Interviewer: The target is a DUF302 domain-containing protein from Bacteroidota: MEFTGIITKTSTQNFEATYQKLKSIIDNNPNLNIMLELDHQANAAKNGLDLRPTRIIVFGNPKLGTPLMQNAQTIGLDLPQKVLVHEDADGTVKVSYNDPLYLKDRHGLSESEEVLSKVVGALDKITSAATEA

The starting nanobody, numbered sequentially like the target, is: QVQLVESGGGLVQPGGSLRLSCAASGIIFDGRNIGWYRQAPGKQRELVARSASGDRAYYADSVKGRFTISRDNDKSTVYLQMNSLKPEDTAVYYCNIIVGYRRGYGAEYSWGQGTQVTVSS

Designer: All structures and outcomes are computed rather than measured, with binding changes reflecting how a prediction model rates each variant's interface.

Interviewer: What happens with the nanobody edits S53G in CDR2 and G104R in CDR3?

Designer: The pair comes out behind the starting design in the prediction. Neither version is placed reliably on the target, so contacts cannot explain the difference.

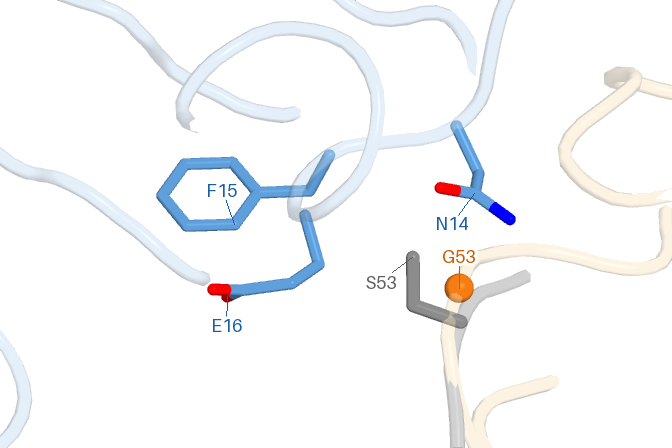
S53G near target N14, F15 and E16, with the old side chain gray, the new one orange and target residues blue. The close-ups each come from a single predicted structure, whose polar contacts are dashed; the description keeps to bonds found in a majority of the models.

Interviewer: And S53Y?

Designer: Predicted affinity falls. An aromatic ring replaces the small hydroxyl side chain, but the binding position remains uncertain.

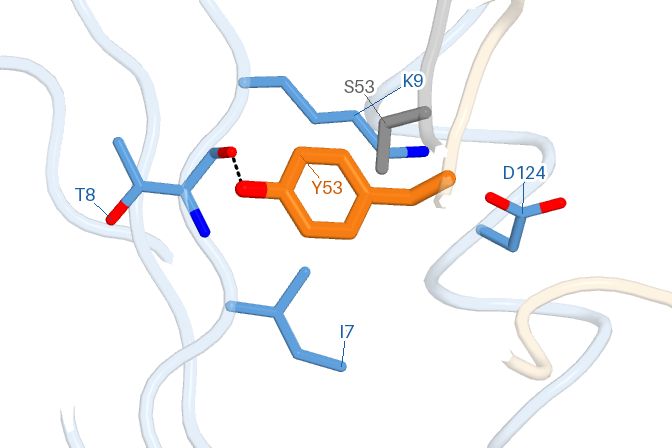
S53Y in overlay, with target I7, T8, K9 and D124.

Interviewer: What about R50Q, also in CDR2?

Designer: It comes out behind in the prediction. It removes a positive charge, though without a dependable pose I cannot say whether that is why.

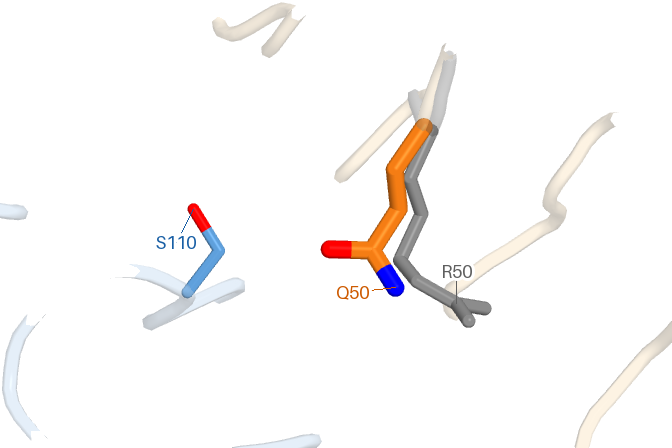
R50Q in overlay, with target S110.

Interviewer: How does Y58A in CDR2 fare with Y101M in CDR3?

Designer: Predicted affinity falls. Both aromatic rings go at once and the docking stays unresolved, so neither edit can be singled out.

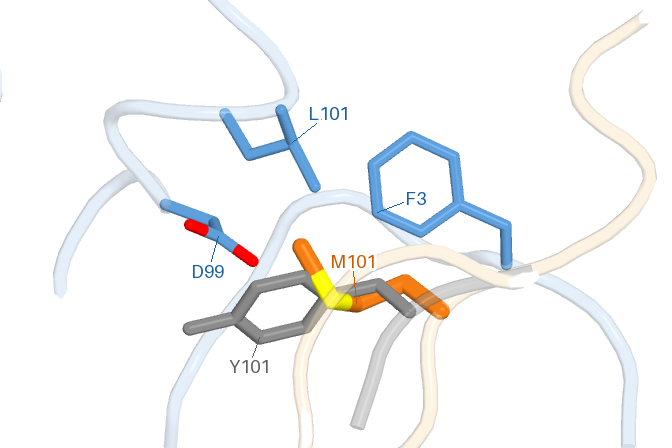
Y101M in overlay, with target F3, D99 and L101.

Interviewer: And Y58S by itself?

Designer: The prediction puts it behind, again with no trustworthy interface to interpret. The starting design remains the current lead.

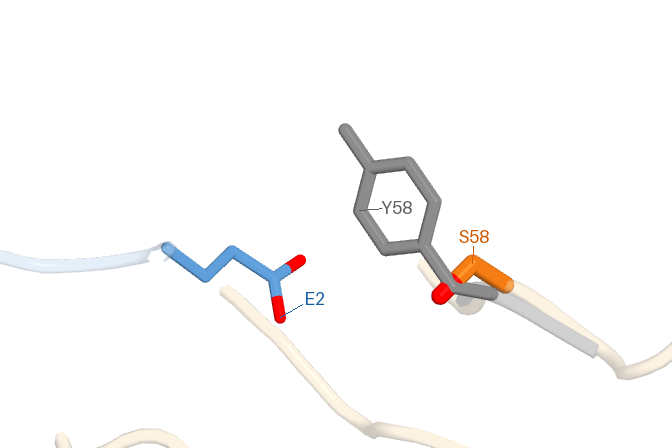
Y58S in overlay, with target E2.

Interviewer: What does S53D do?

Designer: Predicted affinity rises sharply, and it becomes the current lead. The nanobody now has a well-defined pose, with D53 resting against target F15 and hydrogen bonding to the backbone of F15 and E16.

Those residues begin a helix, where exposed backbone NH groups suit a short, negative side chain. I infer that aspartate caps the helix in a way serine, glycine and tyrosine do not, despite the like charge of target E87 nearby.

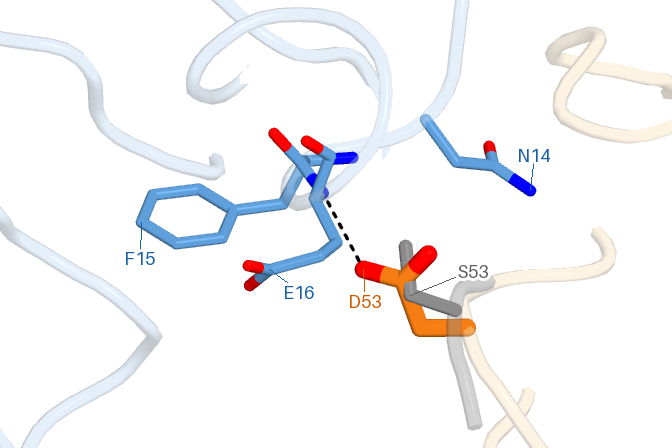
S53D with target N14, F15 and E16.

Interviewer: The next round is S51D, in the same loop. What happens?

Designer: It comes out behind the current lead in the prediction. S51 only grazes target N14, and D51 finds no consistent partner. Meanwhile, the nanobody's D53 loses its hydrogen bond to target F15 and sits near the negative E16 instead of E87. The edit may be disturbing the helix cap.

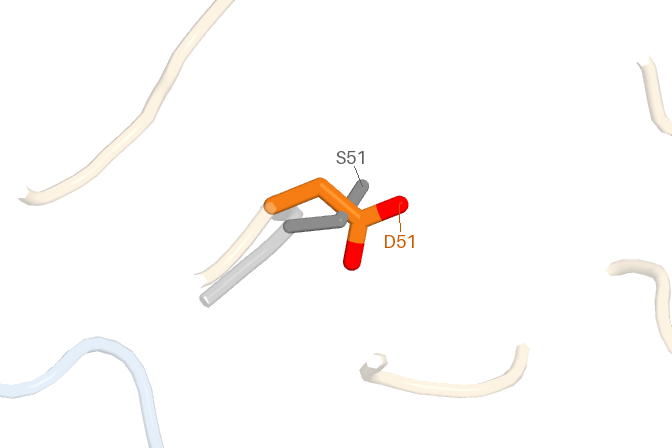
S51D, with no target residue close enough to draw.

Interviewer: What about G106L in CDR3?

Designer: Predicted affinity falls steeply. G106 hydrogen bonds through its backbone to target T10, while the leucine variant has no reliable pose. Glycine may allow a backbone shape or close approach that leucine cannot match.

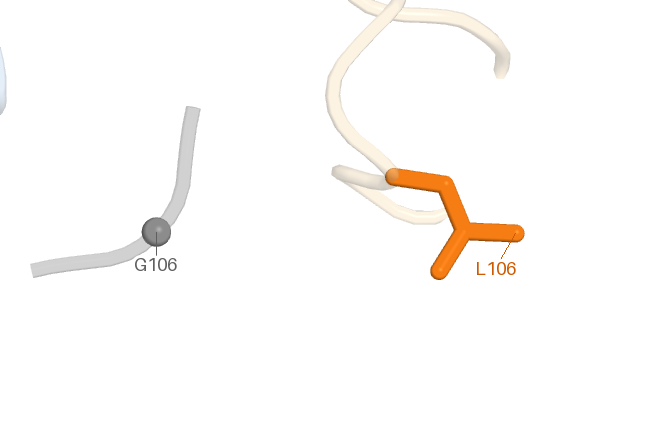
G106L in overlay, with no target residue close enough to draw.

Interviewer: And Y58P together with Y105D in CDR3?

Designer: They come out far behind in the prediction, and the pose becomes uncertain. In the current lead, Y58 lies against target R52, E87, A89, D90 and G91, and hydrogen bonds to E87. Y105 covers target M1, F3, T8, D88 and K94, with a backbone hydrogen bond to T10. Proline constrains the backbone and aspartate puts charge in place of a ring, so either could be responsible.

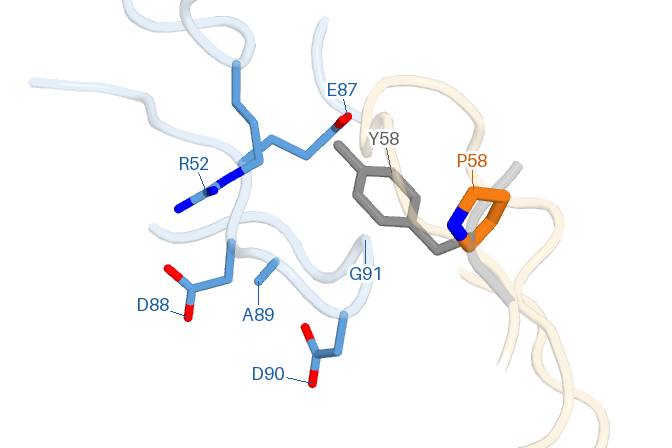
Y58P in overlay, with target R52 and the stretch from E87 to G91.

Interviewer: How does S51Q do?

Designer: Predicted affinity falls a long way, and the model no longer settles on a pose. Serine's slight contact with target N14 hardly explains that. Since aspartate also loses here, I suspect a small residue helps CDR2 hold its shape.

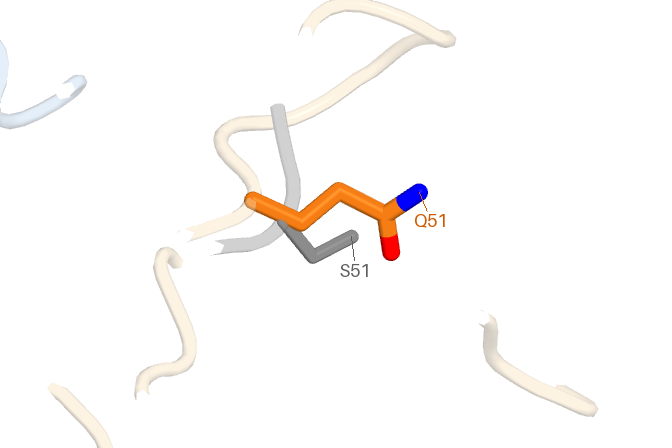
S51Q in overlay, with no target residue close enough to draw.

Interviewer: What about Y105G alone?

Designer: It lands far behind in the prediction, without a dependable pose. Glycine removes the ring lying against target M1, F3, T8, D88 and K94, and loosens the backbone that bonds to T10. This isolates Y105 as important, probably because its broad side chain anchors CDR3.

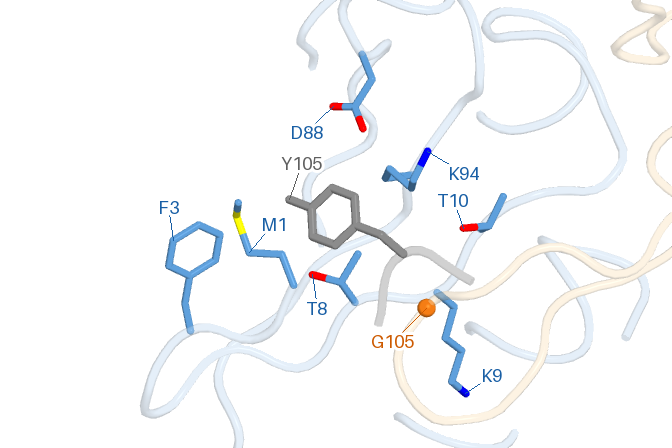
Y105G in overlay, with target M1, F3, T8, K9, T10, D88 and K94.

Interviewer: This round combines G31D and N33L in CDR1. What is the result?

Designer: Predicted affinity rises, and both edits join the current lead. D31 keeps glycine's backbone pairing with target N14, adds further hydrogen bonding to it, and touches A17. N33 hydrogen bonds to the backbone of target T12 and G91, whereas L33 nestles against Q13, N14, T92 and V93. The nanobody's R32 also gains a hydrogen bond to the T12 backbone.

Richer polar contact and nonpolar packing could both help, but the pair does not let me divide the credit.

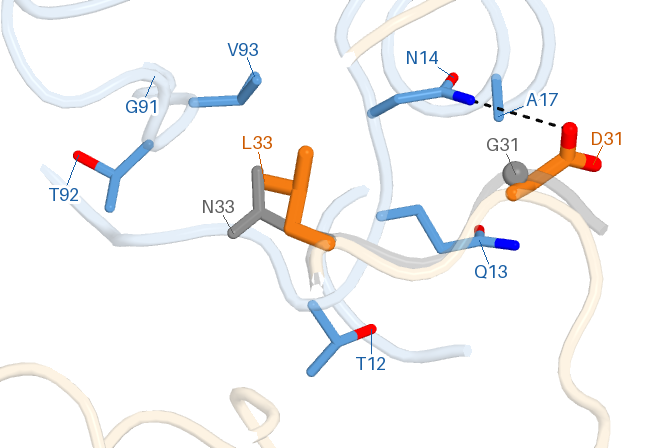
G31D and N33L with target T12, Q13, N14, A17, G91, T92 and V93.

Interviewer: What does Y58N do?

Designer: Predicted affinity is about level, so the current lead keeps Y58. Asparagine retains the hydrogen bond to target E87 and the contact with G91, while giving up packing against R52, E87, A89 and D90. That suggests the ring is dispensable in this design when a suitable polar group remains.

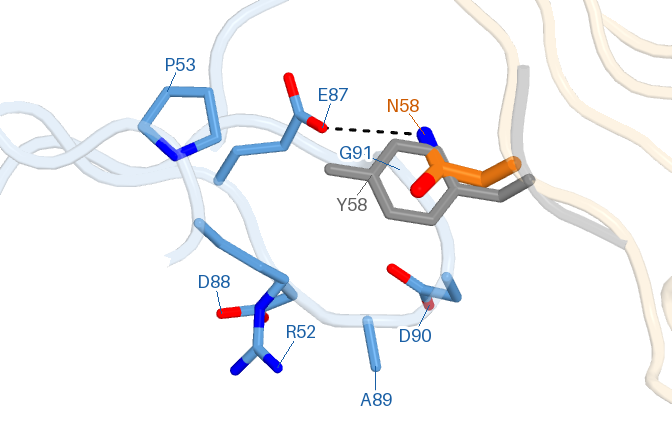
Y58N with target R52, P53 and the stretch from E87 to G91.

Interviewer: And Y101S in CDR3?

Designer: It comes out ahead in the prediction and joins the current lead. Both residues pack against target K9 and T10, but tyrosine hydrogen bonds to the backbone of T8 and serine to that of T10. The nanobody's Y105 also regains contact with target M1, T8 and K94, which had lapsed in the preceding lead. The smaller side chain may let the loop settle better along this strand.

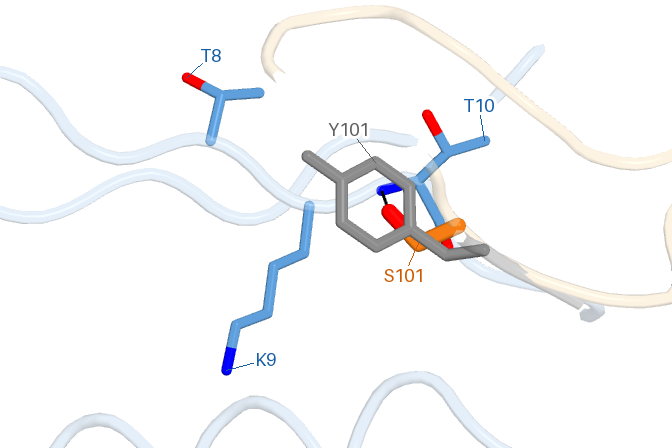
Y101S with target T8, K9 and T10.

Interviewer: What happens with D31E and L33K?

Designer: Predicted affinity falls sharply. E31 keeps the backbone pairing with target N14 and the contact with A17, but loses aspartate's additional hydrogen bonding. K33 forms a salt bridge with target E87 and hydrogen bonds to N14 and the G91 backbone, yet gives up leucine's packing on T92 and V93.

Elsewhere, the nanobody's S101 reaches target E132, while R32 and D53 lose their hydrogen bonds to target T12 and N14, respectively. The new polar contacts apparently cannot repay the losses, though either edit could be the main cause.

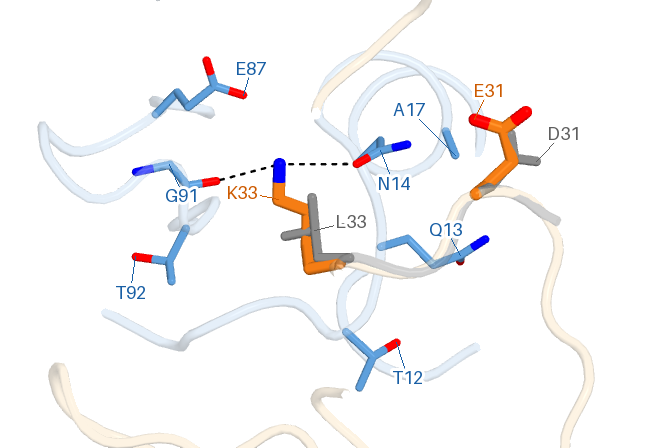
D31E and L33K with target T12, Q13, N14, A17, E87, G91 and T92.

Interviewer: And L33D with R103T in CDR3?

Designer: That variant comes out well behind in the prediction and cannot be placed with confidence. Aspartate puts a charge where leucine packs against target Q13, N14, T92 and V93. Threonine removes the positive side chain that forms a salt bridge with target E2. Both are plausible costs, and they cannot be separated here.

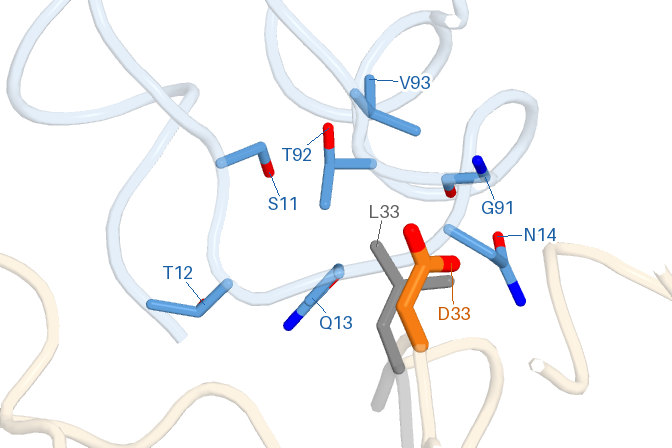
L33D in overlay, with target S11, T12, Q13, N14, G91, T92 and V93.

Interviewer: Which design is best overall?

Designer: The one carrying G31D, N33L, S53D and Y101S. It has a confidently modelled interface and comes out far ahead of the start in the prediction.

Its sequence is: QVQLVESGGGLVQPGGSLRLSCAASGIIFDDRLIGWYRQAPGKQRELVARSADGDRAYYADSVKGRFTISRDNDKSTVYLQMNSLKPEDTAVYYCNIIVGSRRGYGAEYSWGQGTQVTVSS

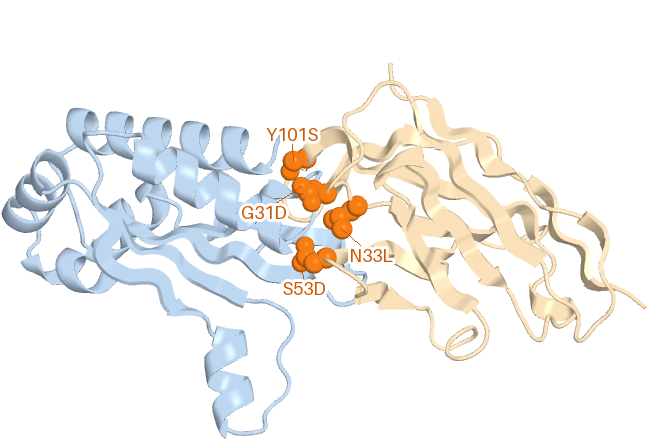
The final complex, with the target pale blue, the nanobody pale orange and side chains that differ from the start as orange spheres.

Interviewer: So what does this target want from a binder?

Designer: The predictions most clearly favor aspartate at nanobody position 53, at the start of the target's F15 helix. In CDR1, they favor D31 with L33: a short hydrogen bonding side chain against target N14 and a nonpolar one against T92 and V93. Along the target's T8 to T10 strand, they favor a small polar S101, the broad ring of Y105 and glycine at 106.

Nanobody position 58 accepts tyrosine or asparagine, each hydrogen bonding to target E87. The modelled interface also has the nanobody's R56 and R103 forming salt bridges with target E87 and E2, respectively, and R50 bonding to the D90 backbone, though their individual worth in this pose is untested.

The predictions argue against enlarging the nanobody's S51 or G106 and against stripping the ring from Y105. Charge at position 33 also looks risky, although it appears only alongside other edits, and even a new salt bridge there does not rescue the design.